Scientist: What surface does this nanobody cover on its target, an EthD domain-containing protein?

Target: MYTVAFIMKRKPGMSLEEFLAYYKDRHGPRMVELIKDEGLISYDHFPVDVEITDGRYVAKDGPAYDAISVYTFETQEQAEKCWAFPDVITDSEAFIDFETMVTLPAARRKVFPLS

Starting nanobody: QLQLVESGGGLVQAGGSLRLSCTASGFTILMGWFRQGPGKEREFVASILYGGISTYYADSVKGRFTISRDNAKNTLYLQMNSLKSEDTAVYYCAARKKFTFILGKSEDEYDYWGKGTRVTVSS

Predicted complex (target, then binder):
């Protein structure tokens, strides 16, 4: 099994509201359509959950990132093939700042609950 | 084998403009421009991902140069405005076909290279 996390900021000039809407309503469903048959086991979104108190997202000293996407595939090769799909690239470019995105390959370990 | 052919180089006066083109023989994901001035090492100029939205520039060319691509024609462009004598160089097109979550700012990120087109900026 191969798990990878992408830790993302919205593109410069995009509001957090626009980013979260695109992420939920466009990107998520589109990615499933494109990659579900390529060995995808699970795909989870973790959009930033923040209270905007002054009309800005997150206070100056708050979280530096806007969302985490976590993918699990049967193999690393399947995941890497998906990242080269033209439509995966173009949909991702529409809302993600690739200059600041962090890619983190990870090993999944279940600590709680113990089964 | 992917082939890259640059064109559009030439002689231009300082303050002038020039547009470079690079035609690829097939599909590419990351494309970029590099340049090598007289007696200098080859340096990054600009890069662009397949969707045409994610673009990156060397500080020395920001605001003056614009990278773009036409995927229907497999063609990369570099619009160079406000040219300076220090922009004089051989300009190289570069491409990568695989895996795309890199910025394309380093030579070792590219697998395919053109032969270059010469740009001379006169005072």
């Amino acid at each position: 099994m191969y798990t990878v996390a992408f830790i993302m900021k919205r593109k410069p000039g995009m509001s957090l509201e626009e980013f979260l809407a695109y992420y939920k309503d466009r990107h998520g469903p589109r990615m499933v359509e494109l990659i579900k048959d390529e060995g995808l086991i699970s795909y989870d979104h973790f959009p930033v959950d923040v209270e905007i108190t002054d009309g800005r997202y997150v206070a100056k000293d708050g979280p530096a990132y806007d969302a985490i996407s976590v993918y699990t595939f049967e193999t690393q090769e399947q995941a890497e093939k998906c990242w080269a799909f033209p439509d995966v690239i173009t949909d991702s470019e529409a809302f993600i700042d690739f200059e600041t995105m962090v890619t983190l390959p990870a090993a999944r370990r279940k600590v709680f609950p113990l089964s | 084998q992917l082939q890259l052919v640059e064109s559009g180089g030439g002689l231009v006066q300082a303050g002038g403009s020039l547009r470079l083109s690079c035609t690829a023989s097939g599909f590419t994901i990351l494309m970029g421009w590099f340049r090598q001035g007289p007696g200098k090492e080859r340096e990054f100029v600009a890069s662009i991902l397949y969707g045409g939205i994610s673009t990156y520039y060397a500080d020395s060319v920001k605001g003056r140069f614009t990278i773009s691509r036409d995927n229907a024609k497999n063609t990369l462009y570099l619009q160079m405005n406000s040219l300076k004598s220090e922009d004089t160089a051989v300009y190289y097109c570069a491409a990568r076909k695989k895996f795309t979550f890199i910025l394309g700012k380093s030579e070792d990120e590219y697998d395919y290279w053109g032969k270059g087109t010469r740009v001379t900026v006169s005072s």

Colleague: It covers a patch of helix and loop where the target's nonpolar W83, A84, P86, I89 and F98 lie alongside its acidic E93 and E99. All the structures and binding effects here are predicted rather than measured. Numbering is sequential along each chain, without an antibody scheme.

Scientist: Each round alters the best binder so far, the parent sequence. After G51V, does predicted binding go down?

Colleague: Yes, it goes down. The binder's G51 makes a backbone hydrogen bond to target E93, and with valine the complex has no reliable arrangement. A branched side chain may crowd this turn or restrict its shape.

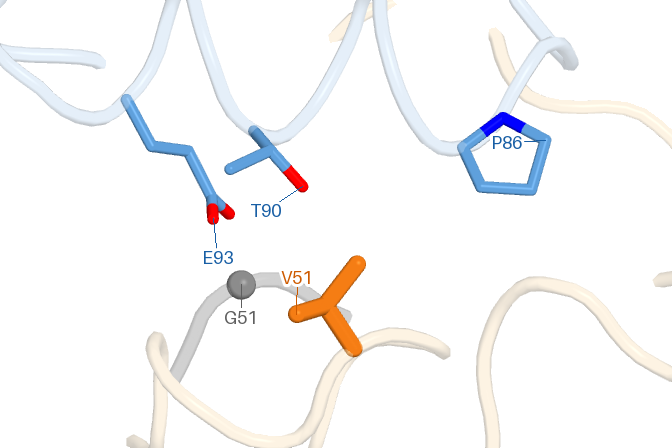
G51V near target P86, T90 and E93, with the old residue gray, the new one orange and target residues blue. The close-ups each come from a single predicted structure, whose polar contacts are dashed; the text follows the consensus of the predictions, so the two can differ.

Scientist: Would L49I/Y50R/T100V/F101S disrupt binding?

Colleague: Yes, severe disruption is predicted. Binder L49 rests against target E93 and F98, Y50 against target P86 and T90, and F101 among target F6, W83, F98 and M101. Binder T100 has no steady partner. Trading two aromatic rings for polar groups could explain why the variant fails to settle.

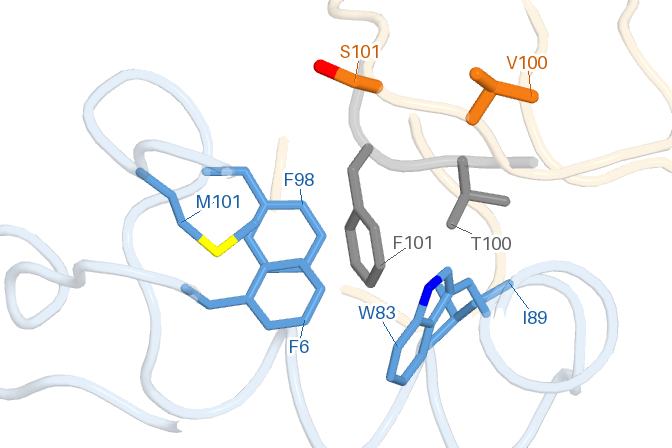
F101S and T100V with target F6, W83, F98 and M101.

Scientist: Which direction does binding move with G51E/Y56F?

Colleague: Sharply downward in the prediction, with no clear placement. Glutamate brings negative charge where the binder's backbone meets target E93, while Y56F removes a hydroxyl beside target E99. Repulsion is plausible, though uncharged valine also hurts at 51.

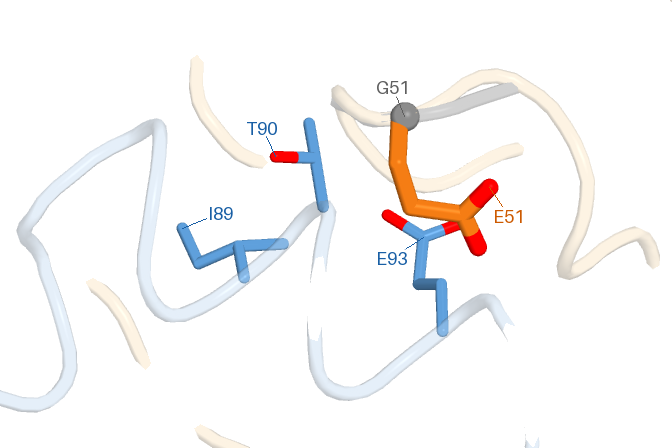
G51E with target I89, T90 and E93.

Scientist: I'm thinking about F101G. Worth it?

Colleague: Probably, yes. A gain in binding is predicted. The ring's contacts with target F6, W83, F98 and M101 give way to a faint touch on target T103. However, binder F27 and K98 now reach target A84, and binder F99 exchanges packing against target W83 for a backbone-to-backbone hydrogen bond with it. Glycine may let the loop reseat. F101G enters the parent sequence.

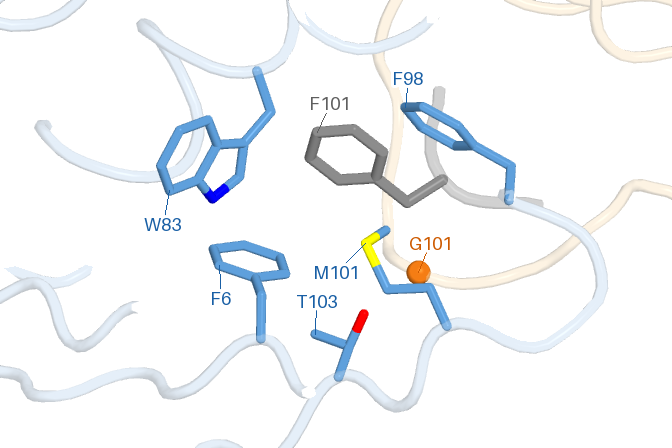
F101G with target F6, W83, F98, M101 and T103.

Scientist: After G52N/Y56L/F99L/L103I, does binding fall?

Colleague: Yes, predicted binding falls steeply. In the parent sequence, G52 grazes target E93, Y56 and L103 meet target E99, and F99 nestles against target I89, F98 and M101. The variant has no dependable fit. Leucine may fill the space of binder F99 poorly, but any of these substitutions could contribute.

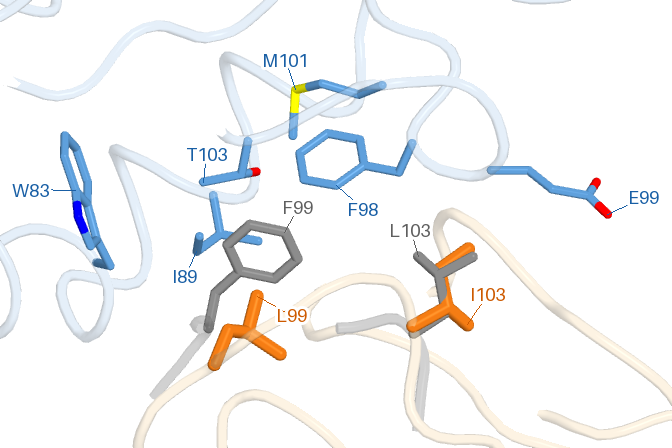
F99L and L103I with target I89, F98, E99 and M101.

Scientist: Would I29V/G51S/I53K/G101F disrupt binding?

Colleague: Yes, the computed loss is large, and the binder's position becomes uncertain. Valine shortens a side chain lying against target A84 and I89, while binder positions 51 and 53 both supply backbone hydrogen bonds to target E93. Restoring binder F101 may also undo the loop's reseating.

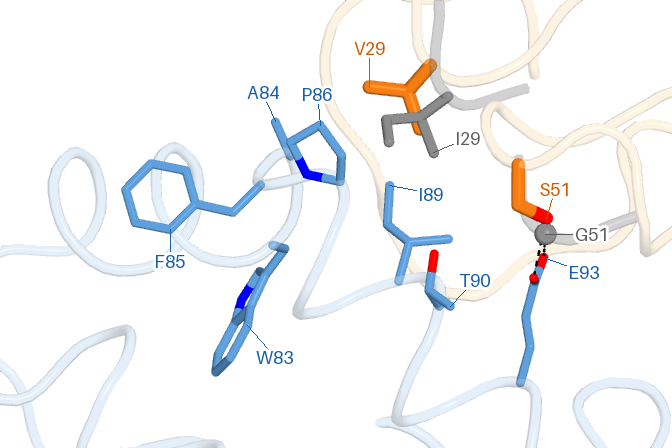
I29V and G51S with target A84, I89 and E93.

Scientist: Which way does binding move with L49V?

Colleague: Far downward, as modelled. Valine is shorter than leucine and branches nearer the backbone, yet it touches the same target residues, E93 and F98. The contacts don't explain the drop.

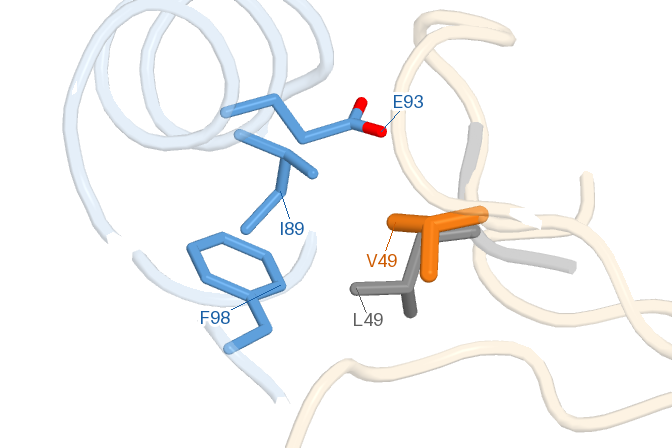
L49V with target I89, E93 and F98.

Scientist: Is I29M/L49V worth making?

Colleague: Probably not; binding is predicted to fall heavily. Flexible methionine replaces the isoleucine against target A84 and I89, and no convincing complex emerges. Since L49V alone already hurts this parent sequence, methionine need not be the cause.

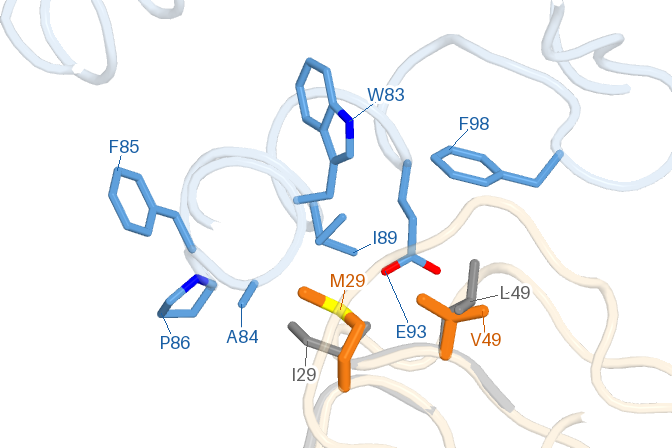
I29M and L49V with target A84, I89, E93 and F98.

Scientist: After F27L/L49V, does binding go down?

Colleague: No, it is predicted to go up instead. Binder L27 keeps the contact with target P86 but gives up target A84, and V49 still meets target E93 and F98. The comparison with L49V alone shows that F27L helps when valine is present, although the contacts don't reveal why. Both substitutions join the parent sequence.

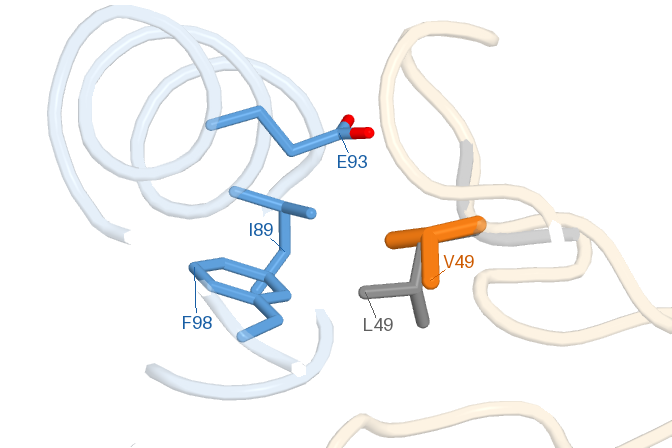
L49V beside target I89, E93 and F98.

Scientist: Would K98R/T100H disrupt binding?

Colleague: Yes, a large loss is expected, with no well-defined complex. Binder K98 lies against target A84 and forms a salt bridge with target E80, while binder T100 just brushes target T103. Arginine preserves the charge, so its broader tip or the added histidine ring may fit poorly.

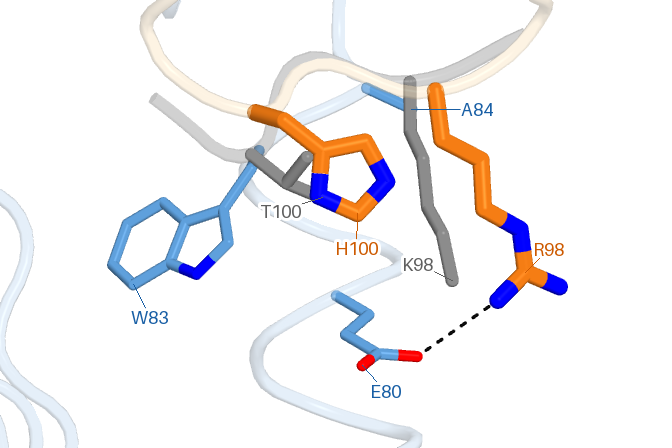
K98R and T100H with target E80, W83 and A84.

Scientist: Where does binding go with G51A/I53Y/T100V/L103F?

Colleague: Steeply downward in the prediction, leaving the placement unresolved. Alanine and tyrosine add bulk to the turn that holds target E93, valine removes a hydroxyl near target T103, and phenylalanine enlarges the side chain against target F98 and E99. Losing binder G51 is a recurring suspect, though not isolated here.

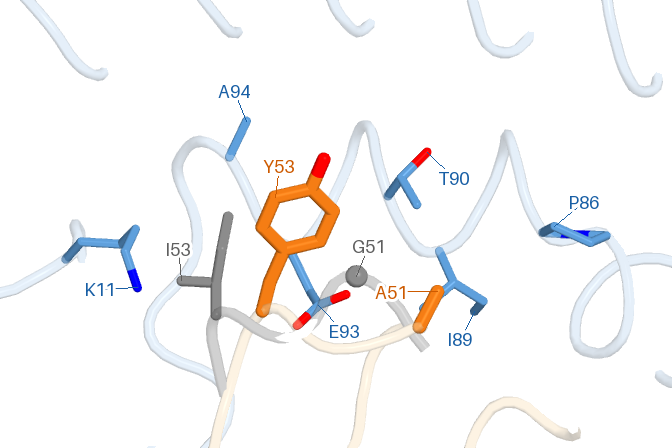
I53Y and G51A with target K11, T90 and E93.

Scientist: How about I29Y/I53H/F99Y/L103V? Worth it?

Colleague: Probably not; predicted binding is much weaker, with no trustworthy fit. Rings replace the isoleucines at target A84 and E93, and valine shortens the reach toward target F98 and E99. Binder F99 also gains a hydroxyl, which may be costly to bury among target I89, F98 and M101.

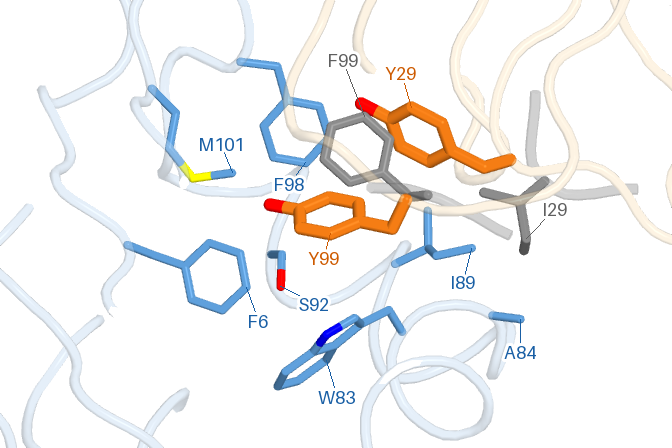
F99Y and I29Y with target A84, I89, F98 and M101.

Scientist: After V49R, does binding drop?

Colleague: Yes, modelled binding drops greatly. Valine sits against target E93 and F98. Arginine could in principle pair with that glutamate, but the binder finds no definite position. Its long, charged side chain probably crowds a site where the backbone already engages the acid.

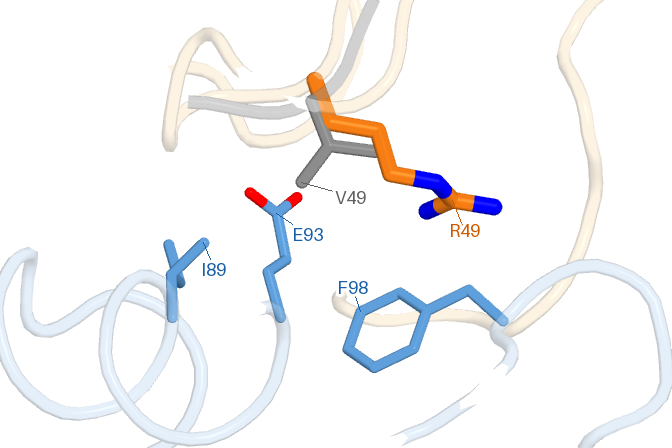
V49R with target I89, E93 and F98.

Scientist: Would I29M/K97T/T100Y/L103I disrupt binding?

Colleague: No, it enhances predicted binding. Binder M29 adds target P86 to its contacts with A84 and I89. Binder Y100 lies against target E80 and W83 and makes a backbone hydrogen bond to target T103, which threonine only skims. T97 still grazes target A84, and I103 keeps target F98 and E99.

Elsewhere, binder G52 gains a backbone hydrogen bond to target E93, while S54 trades a hydrogen bond there for packing. Binder K98 loses its salt bridge to target E80, and F99 loses touch with target M101. The broader packing may outweigh those losses, but no single substitution can take the credit. All four enter the parent sequence.

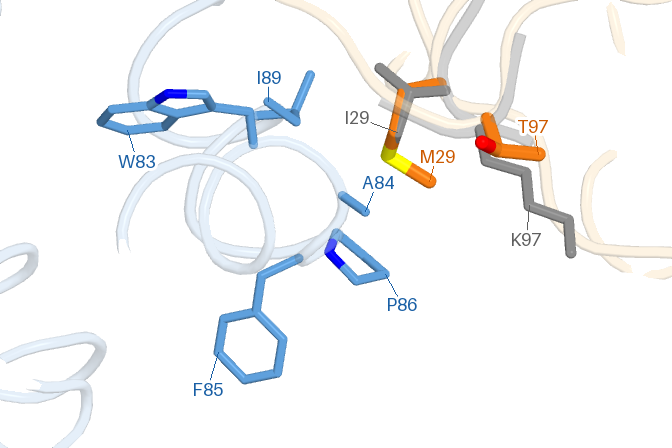
I29M and K97T with target W83, A84, P86 and I89.

Scientist: Which direction does binding take with Y50A?

Colleague: Downward, by a wide computed margin. The binder's tyrosine covers target P86 and T90, and with alanine the complex is no longer well defined. Aromatic rings sit well against proline, and a methyl group probably cannot replace that surface.

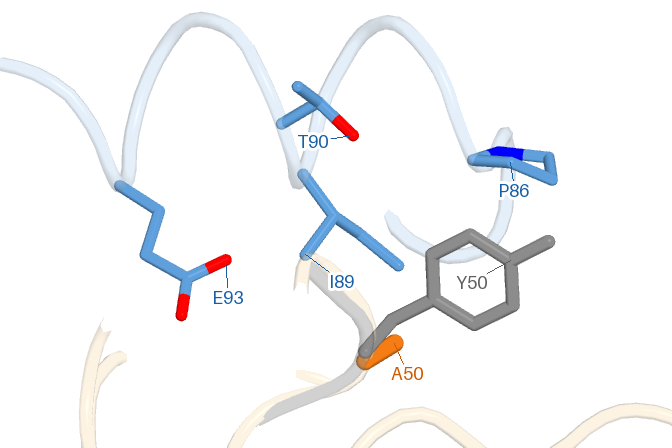
Y50A with target P86, I89, T90 and E93.

Scientist: I'm considering M29I/G51S/G101F/K105R. Worth it?

Colleague: Probably not; a major fall is predicted, without a reliable arrangement. This reverses two retained substitutions, disturbs the glycine at target E93, and replaces the lysine that forms a salt bridge with target E99. Earlier single substitutions cast suspicion on binder positions 51 and 101, while arginine's own effect is unknown.

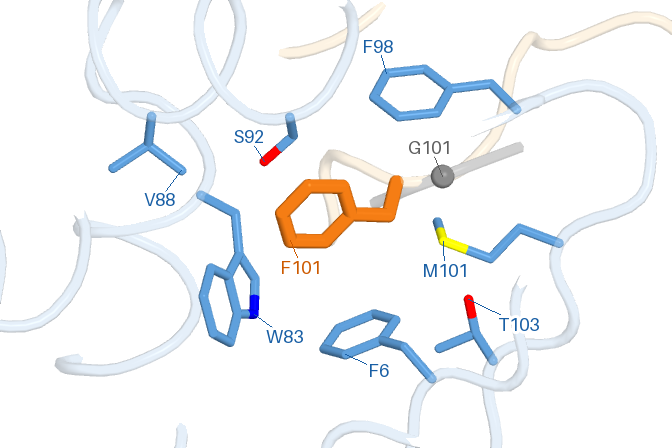
G101F with target F6, W83, F98 and M101.

Scientist: After L27I/Y50N/Y56F/F99N, does binding weaken?

Colleague: Yes, it is expected to weaken greatly, and the fit becomes uncertain. Small, polar asparagines replace the ring over target P86 and T90 and the ring against target I89 and F98. That probably costs more than altered branching beside target P86 or a lost hydroxyl near target E99, but the effects aren't separated.

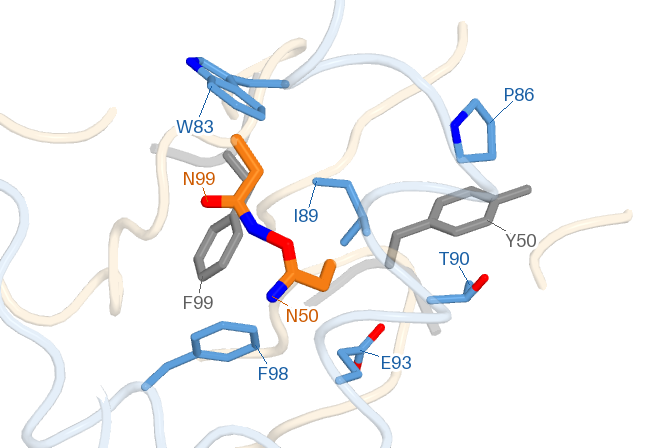
Y50N and F99N with target P86, I89, T90 and F98.

Scientist: Would Y100K disrupt binding?

Colleague: Yes, predicted binding is badly disrupted. Lysine keeps the backbone hydrogen bond to target T103 but loses the packing against target E80 and W83. This suggests that the ring's broad surface matters, and that a positive charge near the glutamate is no replacement.

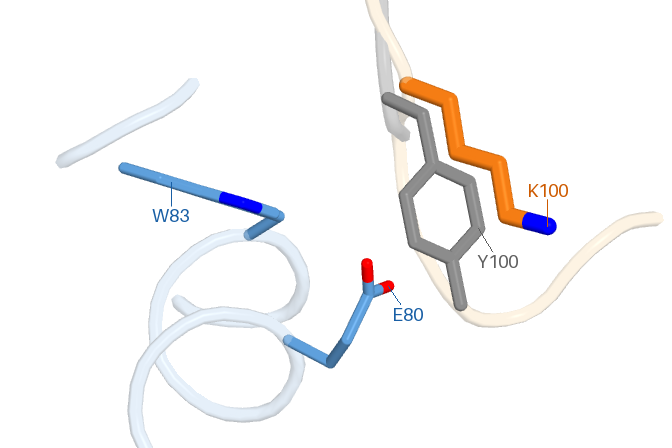
Y100K with target E80 and W83.

Scientist: Which design comes out best overall?

Colleague: The one carrying F27L/I29M/L49V/K97T/T100Y/F101G/L103I. Its predicted binding is far better than the starting nanobody's, and its interface is modelled with confidence.

Final nanobody: QLQLVESGGGLVQAGGSLRLSCTASGLTMLMGWFRQGPGKEREFVASIVYGGISTYYADSVKGRFTISRDNAKNTLYLQMNSLKSEDTAVYYCAARTKFYGIIGKSEDEYDYWGKGTRVTVSS

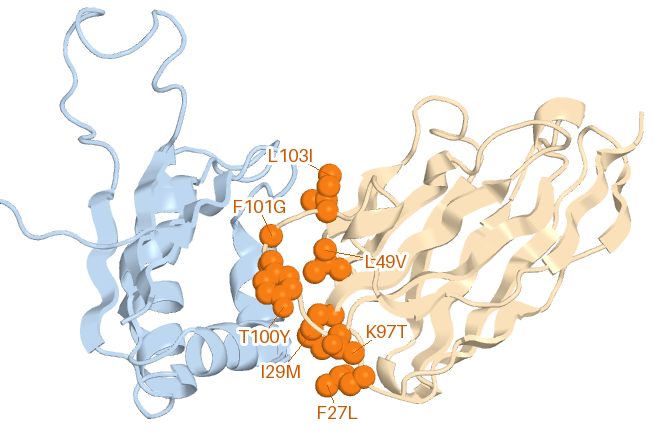
The whole final complex, with the target pale blue, the binder pale orange and side chains that differ from the start as orange spheres.

Scientist: So what does this target want from a binder?

Colleague: The predictions favor a turn at binder positions 51 to 54 that holds target E93 through backbone hydrogen bonds, with glycine at 51. They also favor aromatic rings: Y50 over target P86 and T90, and Y100 against target E80 and W83. Binder F99 meets target I89 and F98 and bonds to the backbone of target W83, though it is never substituted alone. Glycine is preferred to phenylalanine at binder position 101, perhaps because it lets that loop settle.

Around these, the favored design places nonpolar L27 and M29 on the patch around target P86, V49 beside target E93, and I103 against target F98. Binder Y56 and K105 meet target E99, the lysine through a salt bridge.

The predictions argue against adding a side chain at binder position 51, stripping the rings from 50 or 100, or putting positive charge at 49 or 100 simply because a target glutamate is near. Context matters too: valine at 49 is favored together with L27, and disfavored with F27.